Tuning a minibinder against a Shimia gijangensis XRE-type HTH protein

The target is a predicted DNA-binding protein with an XRE-type HTH domain from Shimia gijangensis, or possibly one domain of that protein.

Target sequence: MKLKALTAGQINSIIEDLHLSQNQAAELLSVSPETLTNLKTGKLFEFSLDALLGFMIKLGLDVEIIFTPTSDDQRPSYFVTVENKKTKVAT

Starting binder: PGVTITIRAYPRSDDRPPRVTITATDGGGRPIRSVRDRNVTEERIRAAFEKLYDAALEEERRRRS

Structure prediction before any mutation:
Amino acid sequence: MKLKALTAGQINSIIEDLHLSQNQAAELLSVSPETLTNLKTGKLFEFSLDALLGFMIKLGLDVEIIFTPTSDDQRPSYFVTVENKKTKVAT
Amino acid sequence: PGVTITIRAYPRSDDRPPRVTITATDGGGRPIRSVRDRNVTEERIRAAFEKLYDAALEEERRRRS
């Protein structure tokens, strides 16, 4: 589903930003290398949303899930963001 | 009517255990209910979604009456 795809995309981006090898990433997320490959290629049928959120937690993130009823005839919306904290090094 | 679902992830800057917060807001973005949980499962997410979604709709209806 779209929310799972957005969440998996953020997870994959974080893994790339950390420069983790496939084995390192699989170990960090406590999954097999095959499972990690499915995550990286977007084969998300095997993943529940809660599993994907658990991966974010294992990557060292706090997670906030916000539910807001839409007004009127607006369609449901999904947003997944990773908030970067600036260090005191460069801004 | 539908629902907007926002997931925000924050890098932790300290060594405390990770935290998951689930918040229901009214149509104006005001928090109505929050649940904090260290263990995130599909069952807990679904149950929290149903409970908090119903609470948000009920509060919105109350404000309009």

Every complex described here is a predicted structure, and every effect on binding is computed rather than measured.

1. As a result of T23V, predicted affinity holds. Position 23 sits on the binder's second strand and forms backbone hydrogen bonds with target I65 and F67. Valine is about the size of threonine and keeps those bonds, which need no side-chain hydroxyl. The starting design remains the incumbent, the best design so far and the basis for the next mutant.

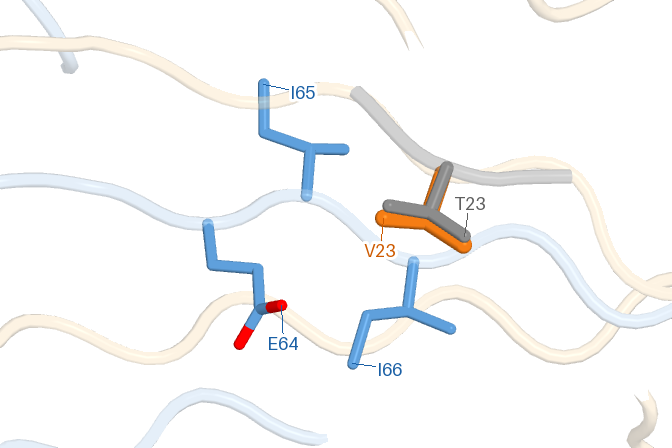
T23V beside target E64, I65 and I66, with the old side chain in gray, the new one in orange and target residues in blue. Throughout, dashed lines are the polar contacts of just the one model drawn; the text follows the consensus of the predictions, so the two can differ.

2. Checked in silico, Y10F with L52G looks like an upgrade. On the binder's first strand, F10 gives up tyrosine's hydrogen bond to target E64 but still lies against target E83. In the helix, L52 has no lasting target contact, and G52 only grazes target F67. Elsewhere, binder R8 gains a salt bridge to E64, and binder E42 and R46 settle against target A51 and D50 respectively, while binder V3 loses a backbone bond to target S77. Removing the hydroxyl may free E64 for R8, but neither mutation is tested alone. This mutant becomes the incumbent.

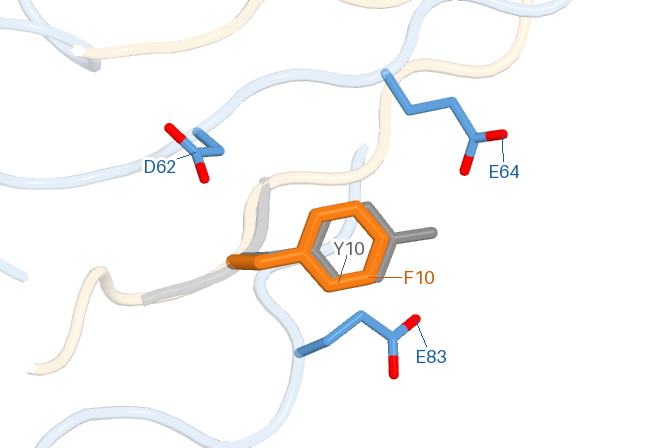
Y10F with target D62, E64 and E83.

3. So here's the deal with the T23I mutant: it is predicted to bind the target about the same. Isoleucine preserves the backbone bonds to target I65 and F67 and also reaches target E64 and I66. The added contact brings no clear benefit in this design, so the incumbent keeps T23.

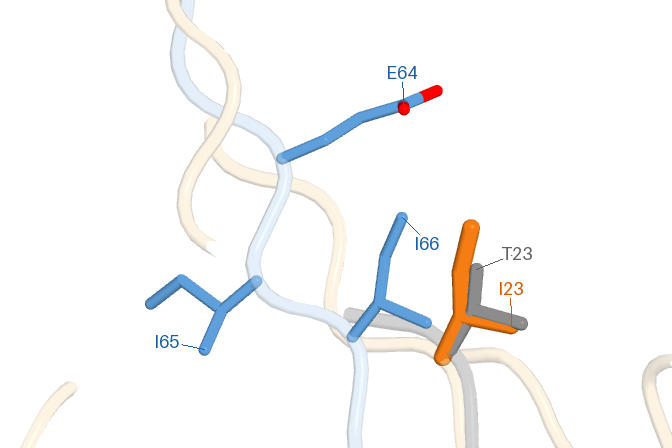
T23I with target E64, I65 and I66.

4. P18L leaves the design a weaker binder in the prediction. Either residue in this binder loop rests against target I57, but nearby binder R12 loses its salt bridge to target D62 and its hydrogen bond to the backbone of target L61. Proline's rigid ring may hold the loop in a shape that positions R12. P18 stays.

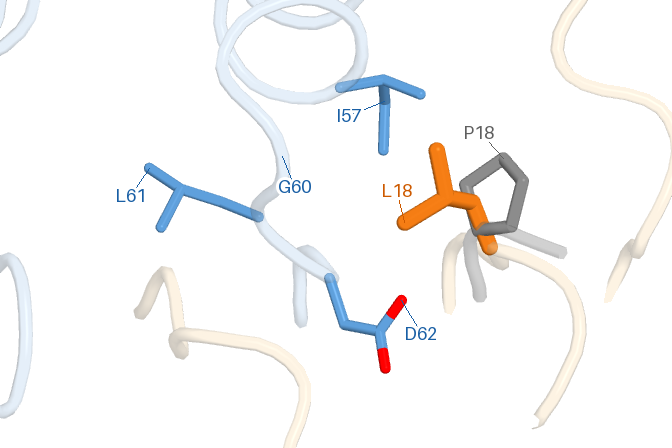
P18L with target I57, G60, L61 and D62.

5. Introduce E42R and F49I, and what you get is an improvement in predicted binding. Both sit in the binder's helix. E42 puts a negative charge beside target D50, whereas R42 forms a salt bridge with it and a hydrogen bond with target S48. Binder I49 keeps phenylalanine's contacts with target L49, I65 and F67 but no longer reaches target L53. Relief of charge repulsion is a plausible contributor, though the two effects cannot be separated. Both mutations join the incumbent.

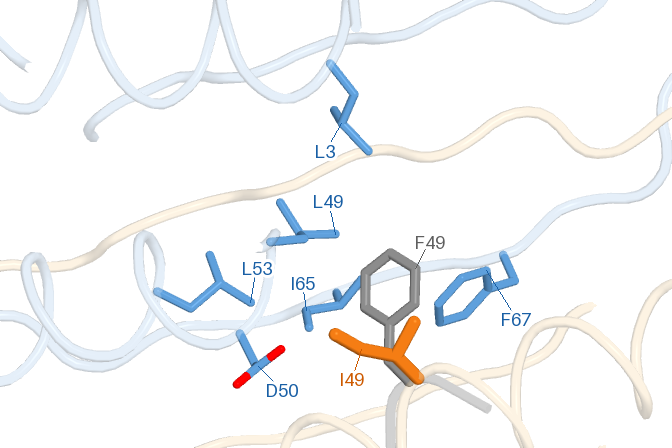
F49I among target L3, L49, D50, L53, I65 and F67.

6. As a result of R42K and R46N, computed affinity decreases. Both helix positions still touch target D50, but K42 lacks arginine's salt bridge to it and the contacts with target S48 and A51. Binder I45 also loses touch with target L53, and binder I49 with target L49. The pair may unsettle the helix, despite retaining a positive charge at position 42. The incumbent stands.

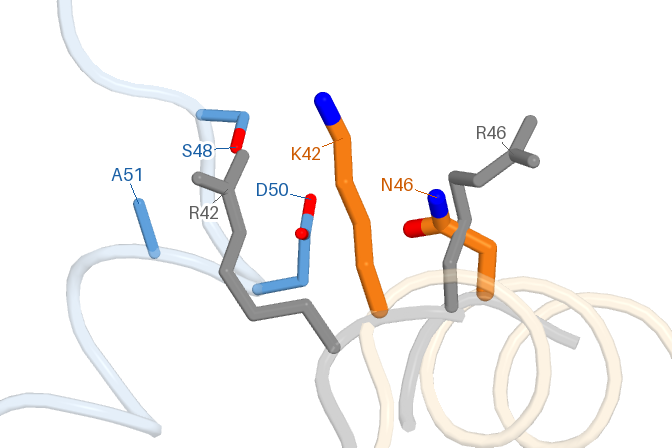
R42K and R46N with target S48, D50 and A51.

7. Checked in silico, R42Q with R64G looks like a wash. Binder Q42 loses the bond to target S48 but stays against target D50 and A51, replacing the D50 salt bridge with a hydrogen bond. At the helix's far end, G64 gives up a salt bridge to target D72. Neither bridge appears essential, which suggests that a neutral hydrogen-bond donor can also suit D50. Neither mutation is kept.

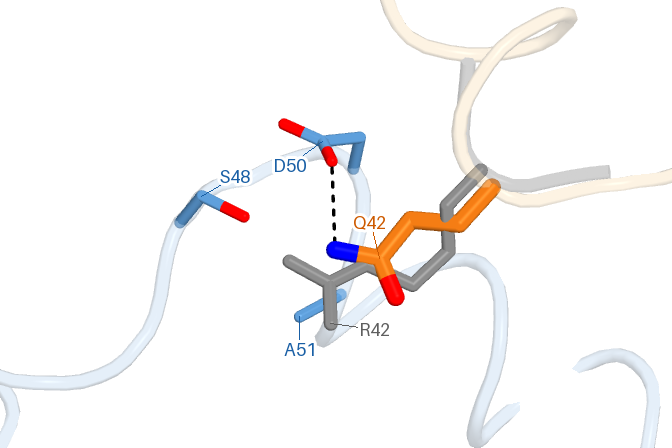
R42Q with target S48, D50 and A51.

8. Here's the deal with the I5V mutant: its modelled binding is about the same. On the binder's first strand, valine still meets target L3, F67 and Y78 and keeps the backbone bonds to target S77 and F79. The shorter branched side chain seems adequate in this setting, but the incumbent retains I5.

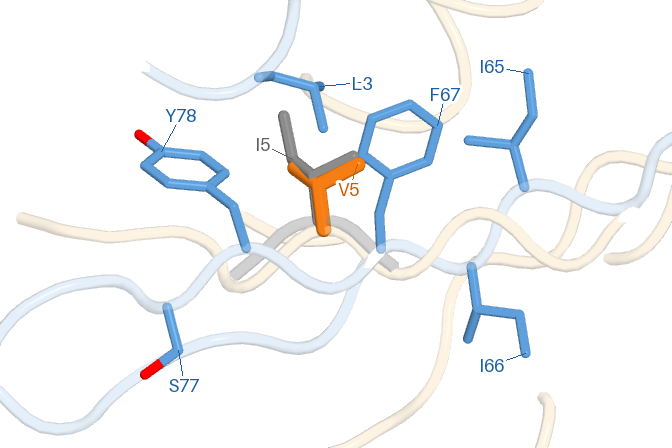
I5V with target L3, F67, S77 and Y78.

9. T6F leaves the design an equally good binder, as modelled. This first-strand position keeps its backbone pairing with target I66 and its contact with target F79, and the ring now leans on I66 too. Binder E59 gains contact with target P69, while binder T21 loses contact with target E64. The gains and losses may cancel, and T6 stays.

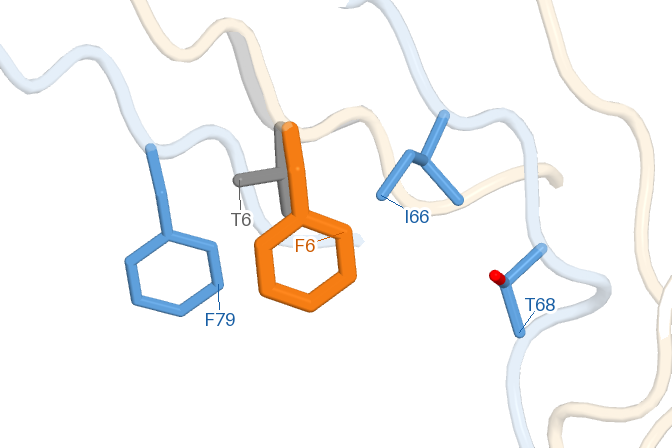
T6F with target I66, T68 and F79.

10. Introduce V3Y and R16Y, and what you get is a steep decline in predicted binding. On the first strand, V3 touches only target F67, while Y3 spreads onto target T68 and P69 as well. In the loop, Y16 loses arginine's salt bridge to target D62 and finds no stable partner. Binder T4 also loses its bond to the backbone of target S77, and binder P11 and R12 lose contacts with target L61. Added bulk and lost charge could both contribute. The incumbent is unchanged.

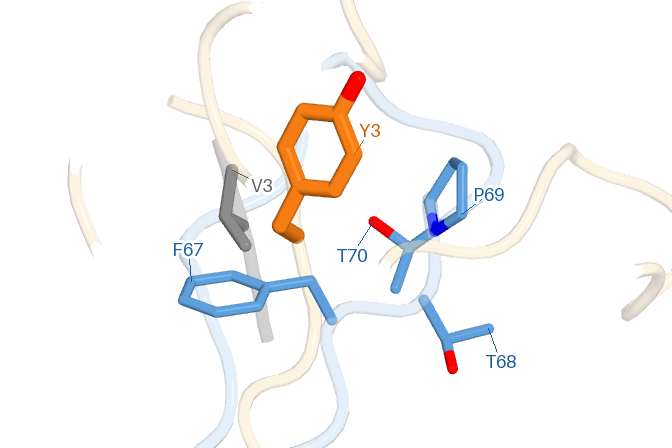
V3Y with target F67, T68, P69 and T70.

11. As a result of V3F, expected affinity decreases. The ring lies against target T68 and P69, abandoning valine's contact with target F67. Binder T4 again loses its bond to target S77, and the side chains of binder T6 and T21 part from target F79 and E64. Both aromatic substitutions at position 3 thus coincide with disruption along the strand, suggesting that a large ring fits poorly. V3 stays.

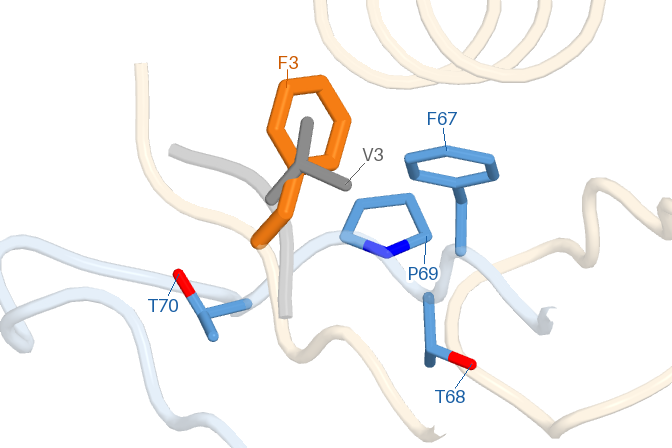
V3F with target F67, T68, P69 and T70.

12. Checked in silico on the current incumbent, T23I looks like an upgrade. As in mutant 3, isoleucine keeps the backbone bonds and adds contact with target E64 and I66. This time binder F10 also meets E64, perhaps completing a small packed patch. The incumbent has acquired E42R and F49I since that earlier tie, so the background may matter, though the contacts do not establish how. I23 is carried forward.

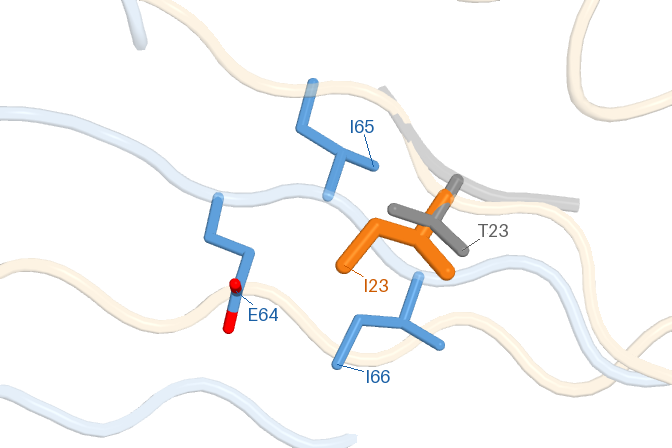
T23I beside target E64, I65 and I66.

13. So here's the deal with the T21D and I49F mutant: it is predicted to bind the target far worse. On the second strand, D21 keeps the backbone bonds to target V63 and I65 but brings a negative charge next to target E64. Binder R16 also loses its salt bridge to target D62. In the helix, F49 regains contact with target L53, undoing half of mutant 5. Repulsion is a likely cost, but the larger ring may share the blame. Both mutations are dropped.

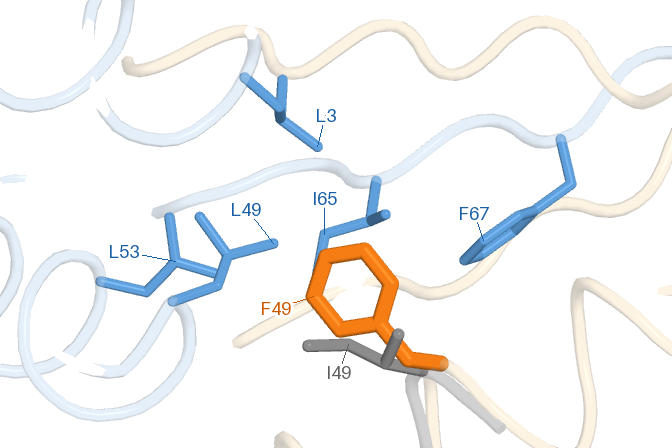
I49F among target L3, L49, L53, I65 and F67.

14. T21R leaves the design a weaker binder by prediction. Arginine retains threonine's backbone bonds and its contact with target E64, and even adds a salt bridge there. Binder T25 and A56 gain contacts with target F67 and P69 respectively. These gains do not explain the decline. One possibility is that threonine, branched close to the backbone, supports the strand better than arginine or aspartate. T21 stays.

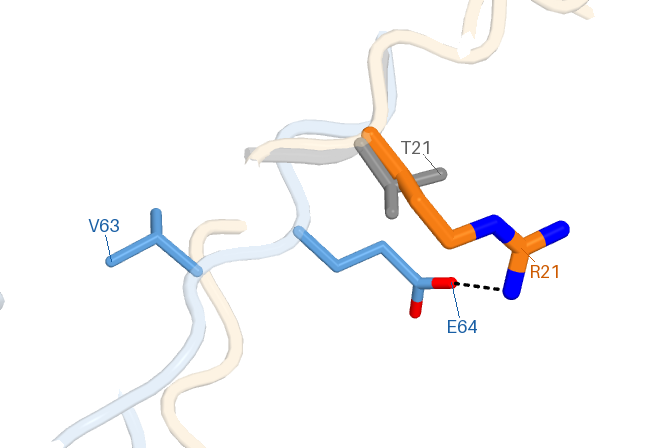
T21R with target V63 and E64.

15. Introduce P1Y and T4S, and what you get is a decline in computed binding. The binder's first residue only brushes the target in either form. S4 keeps the backbone pairing with target T68 and adds a hydrogen bond to target S77, but loses threonine's bonds to target T70 and its contact with target F79. Binder G2 picks up a bond to T70. The missing methyl group may matter, although T4S is not tested alone. The incumbent stands.

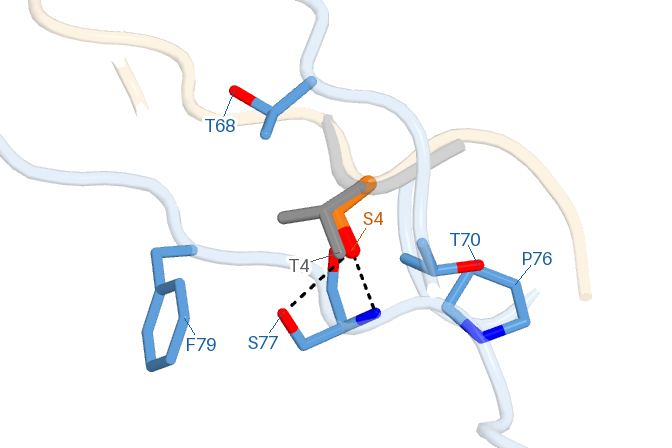
T4S with target T68, T70, P76, S77 and F79.

16. As a result of I5V on the current incumbent, predicted affinity decreases. Valine again touches target L3, F67 and Y78 and pairs with target S77 and F79, so the contacts offer no explanation. The same mutation is neutral in mutant 8, before T23I is adopted. Any cost of the smaller side chain may therefore depend on context, or reflect variation between predictions. I5 stays.

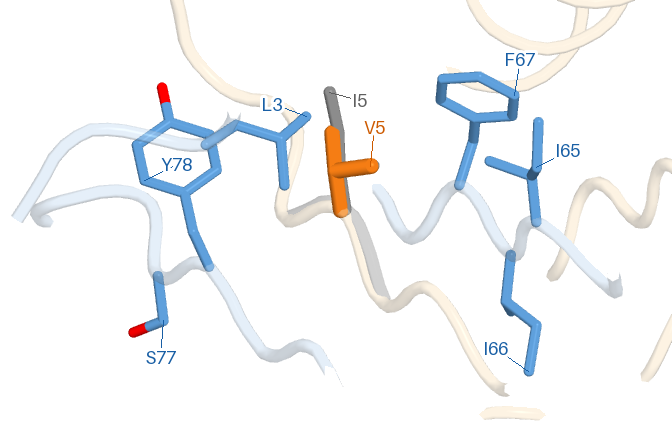
I5V beside target L3, F67, S77 and Y78.

17. Checked in silico, V40P looks like an upgrade. In the loop leading into the binder's helix, valine rests against target I57, whereas proline only skims it. Reduced contact does not account for the gain. Proline restricts the backbone and might steady the start of the helix, but that is an inference. This mutant becomes the incumbent.

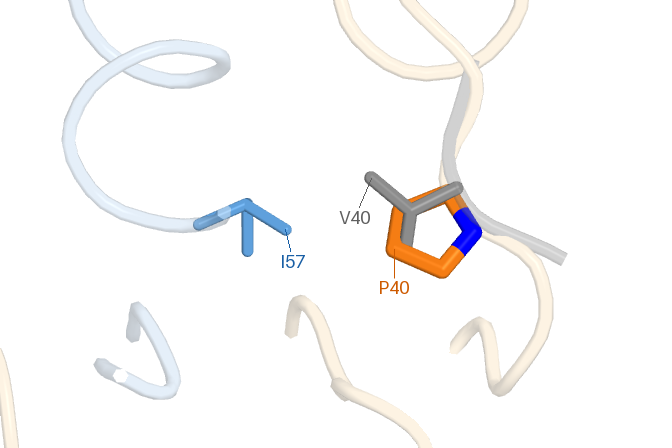
V40P with target I57.

The best design overall is mutant 17, which carries Y10F, T23I, V40P, E42R, F49I and L52G. It is predicted to bind far better than the starting design, and its interface is modelled with confidence.

Final binder: PGVTITIRAFPRSDDRPPRVTIIATDGGGRPIRSVRDRNPTRERIRAAIEKGYDAALEEERRRRS

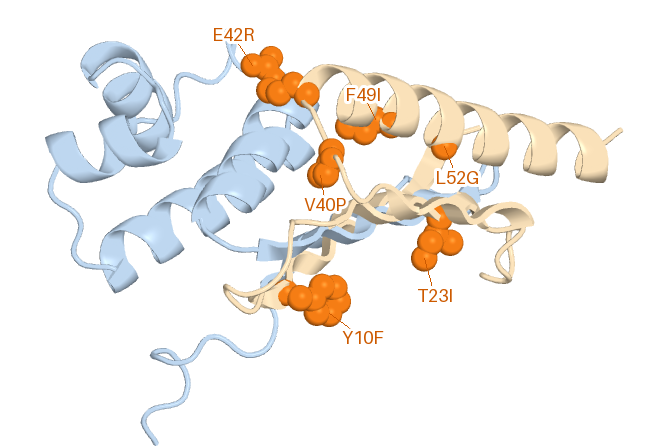
The whole final complex, with the target in pale blue, the binder in pale orange and side chains that differ from the start as orange spheres.

So what does this target want? The predictions favor two binder strands that pair with its backbone. Binder residues 2 to 10 run along target D62 to T70 and S77 to E83, while binder residues 19 to 25 pair with target V63 to F67. Compact or branched side chains suit much of this framework: V3, I5, I7, A9 and I23 for nonpolar packing, and threonine at 4 and 21. Binder F10 lies against target E64 and E83, and I49 in the helix covers target L49, I65 and F67, though each arrives with a companion mutation.

Around the target's acidic residues, the favored design places binder R8 near E64 and E83, R12 and R16 near D62, and R42 and R46 near D50. Glutamine also appears acceptable at 42. In the binder's loops, the predictions prefer proline at 18 and 40.

They argue against aromatic rings at binder position 3, arginine at 21 and, less consistently, valine at 5. Paired mutations also caution against acids facing target D50 or E64, removing binder R16, trimming T4 to serine, and combining R42K with R46N. An extra contact or salt bridge does not by itself guarantee better predicted binding.